# Designing a minibinder against a sigma-70 domain protein

The target is an RNA polymerase sigma-70 domain-containing protein from Bacillota, possibly a single domain of it. The site spans helices and neighbouring loops, where arginines and lysines lie among small and hydrophobic residues.

Target sequence: MFFANFLDLLSHAVYLLLHVTGAGSFPRALGAQAERQALSEMAAGSAAARQRLIEHNLRLVAHIVKKYYVSGSDQEDLVSIGTIGLIKAVDTFDAGKGIRLSSYASKCIENAMLTRERYGG

Starting 94-residue minibinder: MTLRELLEKYGFTEEQIEAVIRAAVEGESPDDFWDAVLDATFAGDVDLQDPAILELMNVASNLQDVIDEAREDGKSPEETLEAMDAYVDRWANR

The predicted pose of the binder on its target:
Amino acid sequence: MFFANFLDLLSHAVYLLLHVTGAGSFPRALGAQAERQALSEMAAGSAAARQRLIEHNLRLVAHIVKKYYVSGSDQEDLVSIGTIGLIKAVDTFDAGKGIRLSSYASKCIENAMLTRERYGG
Amino acid sequence: MTLRELLEKYGFTEEQIEAVIRAAVEGESPDDFWDAVLDATFAGDVDLQDPAILELMNVASNLQDVIDEAREDGKSPEETLEAMDAYVDRWANR
């Protein structure tokens, strides 16, 4: 069941990213206090908080993916790889360093993109 | 230091600065501000090892909170920009 939930998350993320140009129900970026609260809840074991952190940072993935999509890569593949990079960032982020998740996640997403572009090239 | 001065320091063009300010005070949501900042930041020469990019992300994230609070309080565009400028000034003097 956890693989099915992961695939559903990736499919949902791809769908949301493909509709980013529409005004709509695309999740908004978290403010500083909401981000800290979600990180604290995730550290205490909340799967819902982890999912919230992932979902509310998909705009960042979209911006980075657009950079690489122009280079002719498979859109669905890039979105999946970028989302995996974000998930890795959420799972490995050190909340105690006083930087925002978006800063760390940017590195993780772009590293995932660069690795896939080299591999998938 | 004002928001405009901060954005100039990060190398935003006048067009980008106007778009960011417009999104902050006239946008439908704080996400319009966030999107404008990301568009300007990733328009070209992003260096993810650059501490300045990390600072910009942190400041922008906190400014979304300022915008949200101003809108919930019914503040005018001028009052919203004043609140954002006050935050930037505090950040600059930390």

Every structure and outcome here is a computed prediction, and nothing has been measured. Each variant carries swaps in the binder and is compared with the incumbent, the best design so far.

1. Does L48→S + Q49→W leave the binder better or worse at binding than the incumbent? Worse, by prediction. The binder's loop residue L48 rests against target S106, K107 and E110, while its neighbour Q49 only grazes that lysine. Serine probably gives up the leucine's packing, but the variant cannot be placed reliably, and the bulky tryptophan may share the blame.

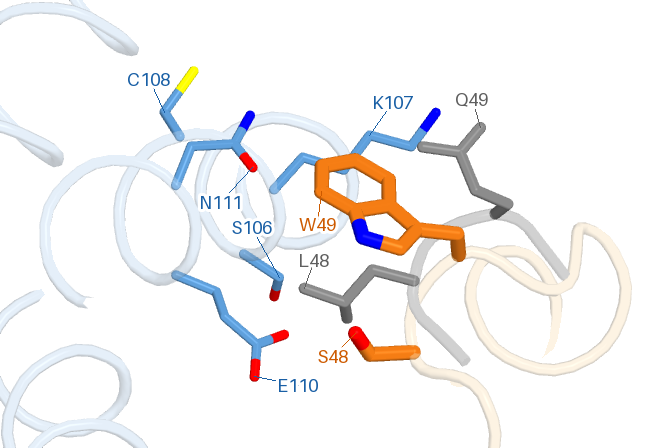
L48→S + Q49→W overlaid on the incumbent's pose near target S106, K107 and E110, with old side chains gray, new ones orange and target residues blue. Dashes in these pictures mark polar contacts in a single prediction; a bond that most other predictions lack is treated as absent in the text.

2. Should you prioritize S61→A + Q64→G? No, predicted binding falls. In the binder's helix 4, S61 lies against target R100 and Q64 brushes target A29. The new contacts are uncertain, but alanine removes a hydroxyl and glycine tends to loosen helices, so either could hurt.

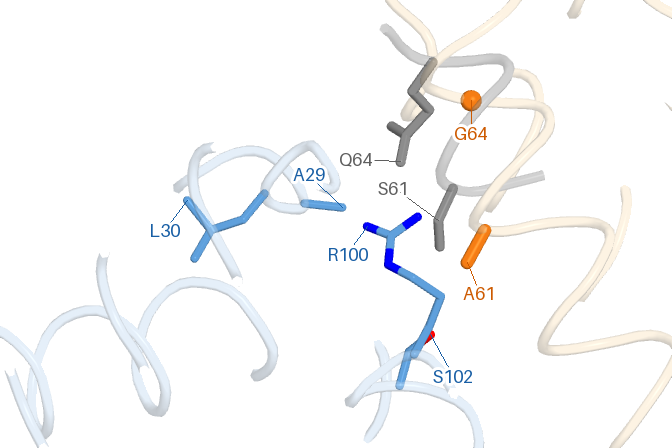
S61→A + Q64→G beside target A29, R100 and S102.

3. What verdict would you give D31→W + M57→H? Unfavourable, as modelled binding goes down. Binder D31, in helix 3, forms salt bridges with target R28 and R59 and a hydrogen bond to the target's A29 backbone. Binder M57, in helix 4, touches target S103. No dependable pose emerges, though losing a negative charge between two arginines is a plausible cost.

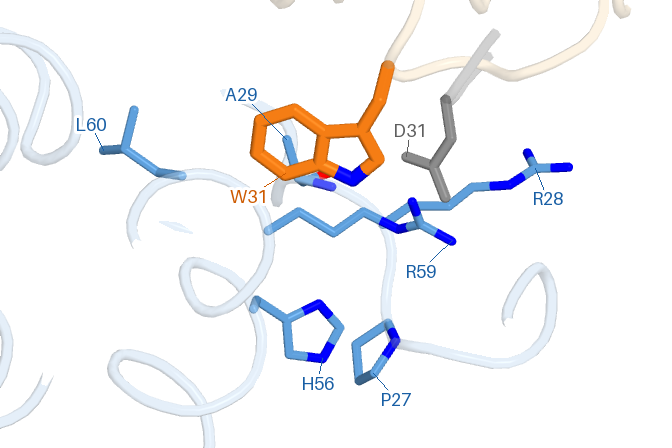
D31→W beside target R28, A29 and R59.

4. Does the S61→M + N62→S variant bind less well than the incumbent? Yes, far less well in the prediction. Both original helix 4 residues meet target R100, the serine by packing and the asparagine by a hydrogen bond. Methionine may crowd the arginine and the new serine may fall short of it, although the variant's placement is too uncertain to tell.

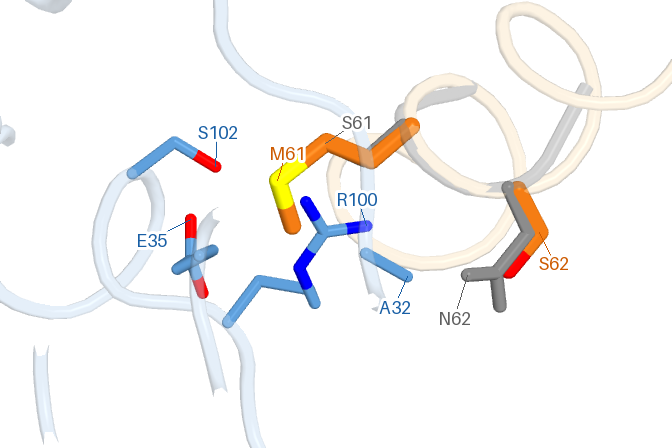
S61→M + N62→S overlaid on the incumbent's pose near target R100 and S102.

5. Does W34→Y + Q64→H weaken the interaction? No, it is predicted to tighten greatly, and this variant becomes the incumbent. In helix 3, the binder's tryptophan lies against target A29 and S102, whereas tyrosine meets target R59. In helix 4, histidine turns a glancing touch on target A29 into real packing, and binder Q49 also settles against target K107. Aromatic rings often pair well with arginine, which may help, but neither swap is tested alone.

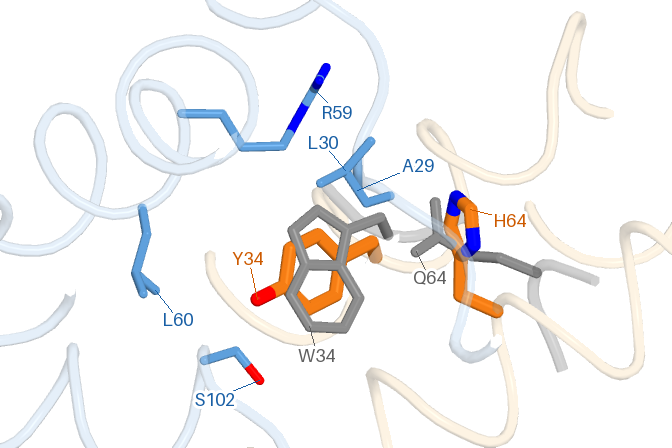
W34→Y + Q64→H beside target A29, R59 and S102.

6. Is binding preserved in the Y34→W + Q49→N variant? No, it is predicted to drop. Tryptophan trades the tyrosine's contact with target R59 for target S102, and the shorter asparagine scarcely reaches target K107. Binder F42 and L48 also lose their packing against target H63 and I64, respectively, suggesting a wider loosening.

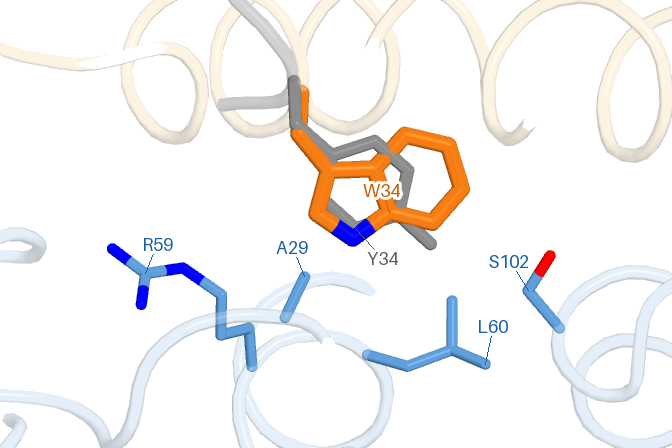
Y34→W beside target R59 and S102.

7. Does D31→Q + D65→F leave the design a better or a worse binder than the incumbent? Far worse, as computed. In the incumbent, D31 pairs with target R28 and R59, while D65 in helix 4 pairs with target R100 and hydrogen-bonds to the target's A32 backbone. The variant has no trustworthy pose, but removing two acids from such a basic site probably explains the loss.

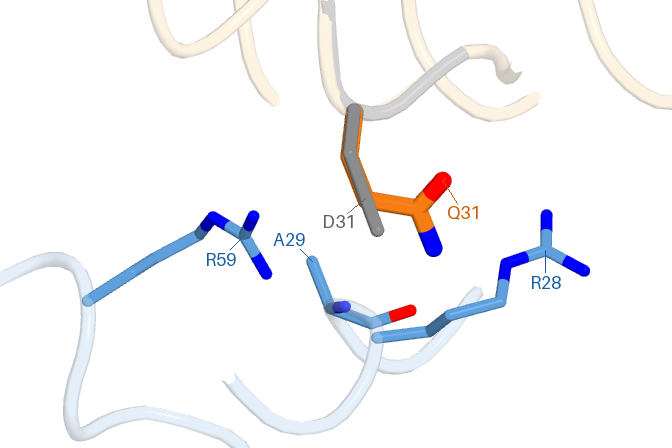
D31→Q overlaid on the incumbent's pose near target R28, A29 and R59.

8. Does Y34→W + S61→Q deserve priority when choosing binders to make? No, expected binding falls sharply. Tryptophan keeps the contact with target R59 and adds target S102. Glutamine retains serine's links to target R100 and S102 and gains a hydrogen bond to target E35. The contacts do not explain this result.

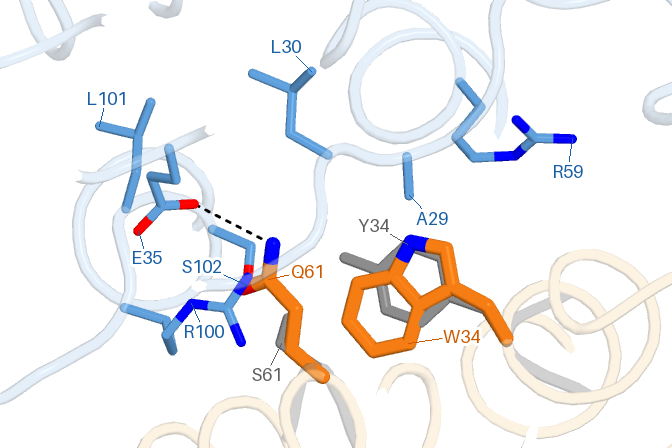
Y34→W + S61→Q beside target E35, R59, R100 and S102.

9. How would you judge S61→Y + H64→Y? Very unfavourable, with predicted binding far lower. Binder S61 hydrogen-bonds with target R100 and S102, and binder H64 rests on target A29. Neither tyrosine can be placed with confidence. Every variant replacing S61 fares worse, hinting that a small polar residue fits there, though each includes a second swap.

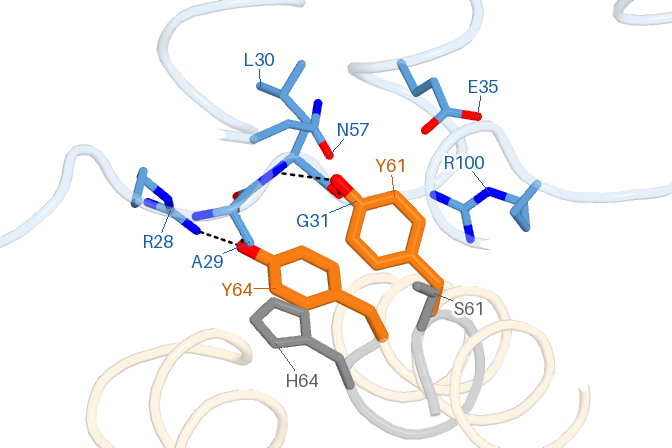
S61→Y + H64→Y beside target A29, E35 and R100.

10. Does the D31→A + L48→E variant bind less well? Yes, modelled binding is much weaker. Alanine cannot make the aspartate's salt bridges to target R28 and R59. Glutamate puts a charge where the binder's leucine nestles against target I64, S106 and E110. Repulsion from that target glutamate is plausible, but there is no reliable pose to confirm it.

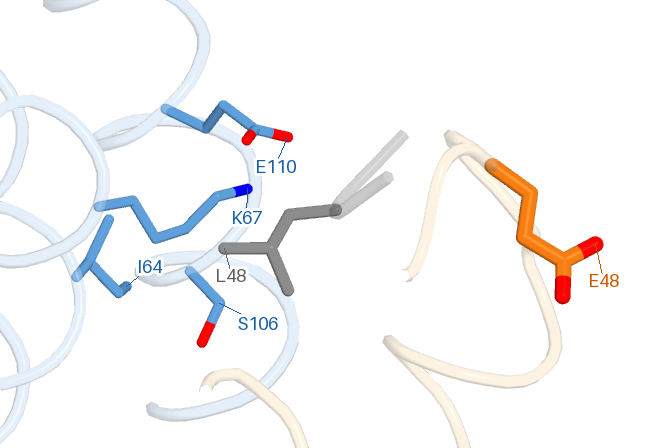
L48→E overlaid on the incumbent's pose near target I64, S106 and E110.

11. Does M57→I + H64→V weaken the interaction? No, it tightens in the prediction, and both swaps are carried forward. Isoleucine sits against target S102 where methionine meets target S103. Valine gives up histidine's packing on target A29 and only skims target R28, while binder L38 loses touch with target L60. These contacts offer no clear reason for the gain.

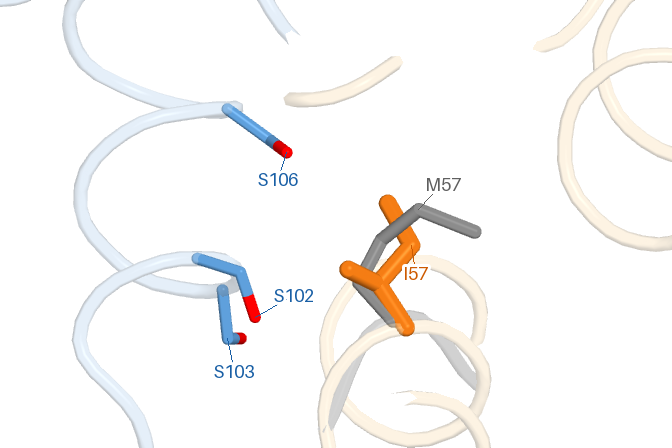
M57→I beside target S102, S103 and S106.

12. Does binding hold up in the L54→D + N58→D variant? No, it is predicted to be greatly reduced. In helix 4, binder L54 contacts target S103 and K107, and binder N58 contacts target I99 and R100. Both aspartates engage that arginine, the one at 58 through a salt bridge. However, binder D31, F42 and V46 lose contacts with target A29, H63 and K67, respectively, so the local attraction may come at the expense of the overall fit.

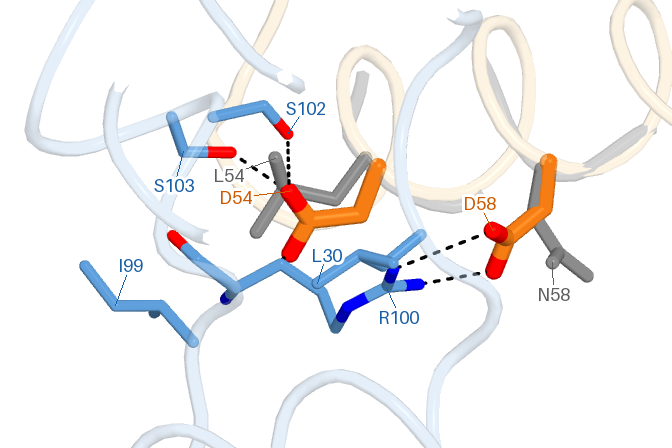
L54→D + N58→D near target R100, S102 and S103, with the old binder overlaid on the new pose.

13. Does D31→T + D39→V leave the binder holding the target more or less tightly than the incumbent does? Neither, as predicted binding looks about equal, and the incumbent stays. Threonine loses both salt bridges but hydrogen-bonds to target R28, while valine, also in helix 3, gives up a hydrogen bond to target H63. Binder D32 picks up a salt bridge with target R28, which may compensate.

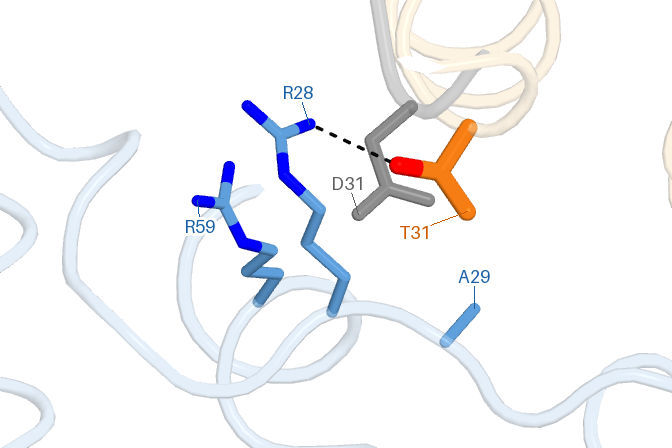
D31→T beside target R28, A29 and R59.

14. Should V46→Q + D65→K be a priority? No, computed binding falls steeply. The binder's loop residue V46 makes a backbone hydrogen bond with target K67, and binder D65 lies against target G31 and A32 while pairing with target R100. The new arrangement is unresolved, but a lysine would be expected to repel that arginine.

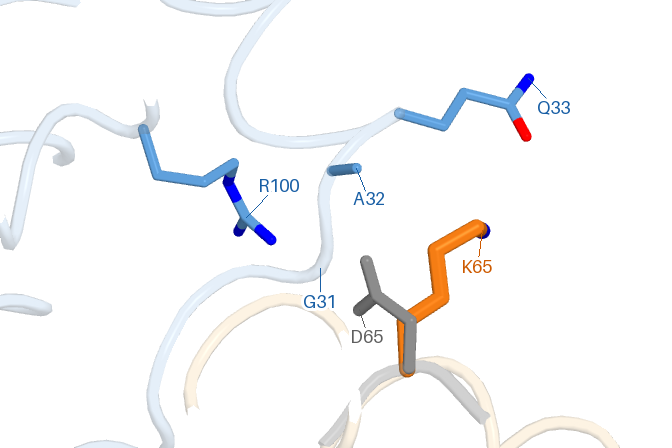
D65→K overlaid on the incumbent's pose near target G31, A32 and R100.

15. What is your verdict on F42→M + N62→W? Favourable, since predicted binding rises, and this variant becomes the incumbent. Methionine in helix 3 keeps phenylalanine's contacts with target H63, I64 and K67. Where asparagine meets only target R100, tryptophan spreads across target A32, G98 and R100 and hydrogen-bonds to the glycine's backbone. Binder L38 also regains target L60. The broader coverage may help, though the two swaps cannot be separated.

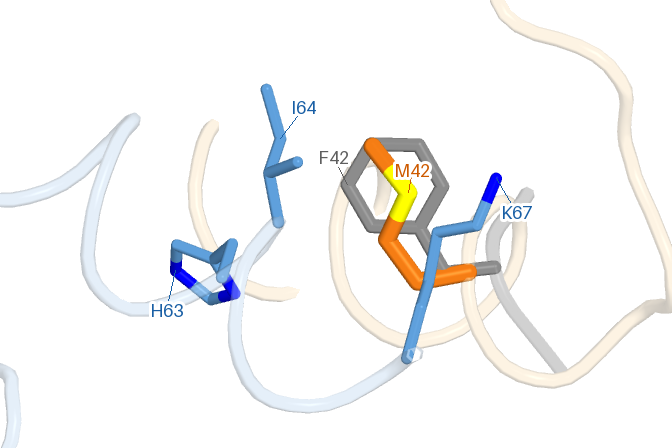
F42→M beside target H63, I64 and K67.

16. Does the L48→V + D68→E variant bind less well than the incumbent? Yes, far less well by prediction. The shorter valine touches target K67 but loses target I64 and a backbone hydrogen bond with target E110. In helix 4, glutamate fails to keep aspartate's salt bridge to target R28. Binder D31 and Y34 also lose interactions with target R59, suggesting that even conservative changes in length can disturb the fit.

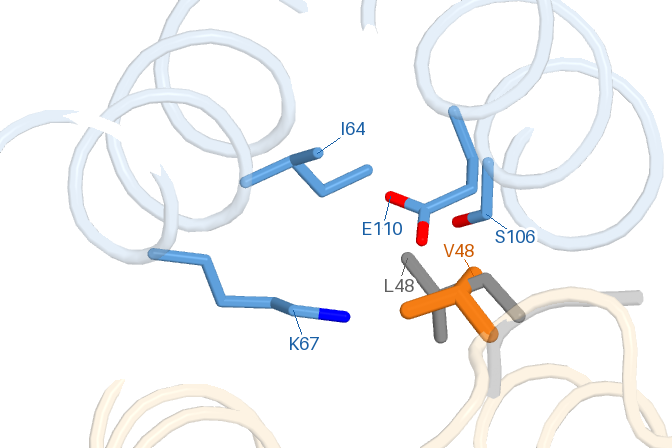
L48→V beside target I64, K67, S106 and E110.

The best design is variant 15, which is predicted to bind far better than the start and differs from it by W34→Y + F42→M + M57→I + N62→W + Q64→V.

Final sequence: MTLRELLEKYGFTEEQIEAVIRAAVEGESPDDFYDAVLDATMAGDVDLQDPAILELINVASWLVDVIDEAREDGKSPEETLEAMDAYVDRWANR

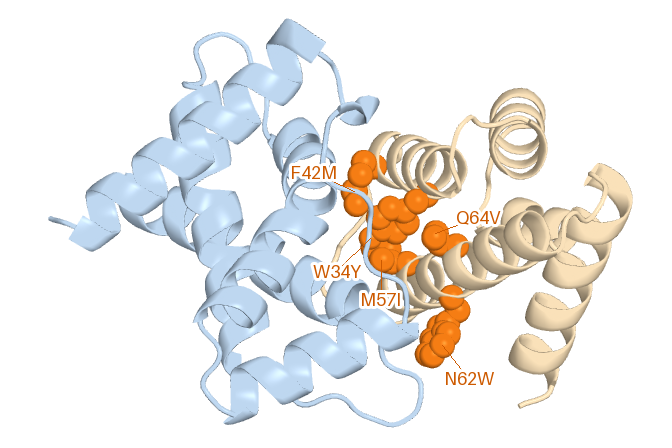
The final complex, with the target pale blue, the binder pale orange and side chains that differ from the start as orange spheres.

The predictions favor a binder that meets the target's arginines with well-placed acids: D31 at target R28 and R59, D35 at target R59, D65 at target R100 and D68 at target R28. They also favor hydrophobic side chains at binder L38, M42 and L48, which together cover target L60, H63 and I64. Aromatic Y34 and W62 on the binder lie against target R59 and R100, while its I57 and small polar N58 and S61 line the target stretch from G98 to S103.

Because the swaps come in pairs, advice on any single position is an inference. On the binder, the predictions argue against replacing S61, shortening or charging L48, removing or reversing the charge of D65, and putting acids at both 54 and 58. Position 31 has some latitude, since threonine is tolerated in a variant where a neighbouring acid reaches target R28, but variants with tryptophan, glutamine or alanine there all fare worse.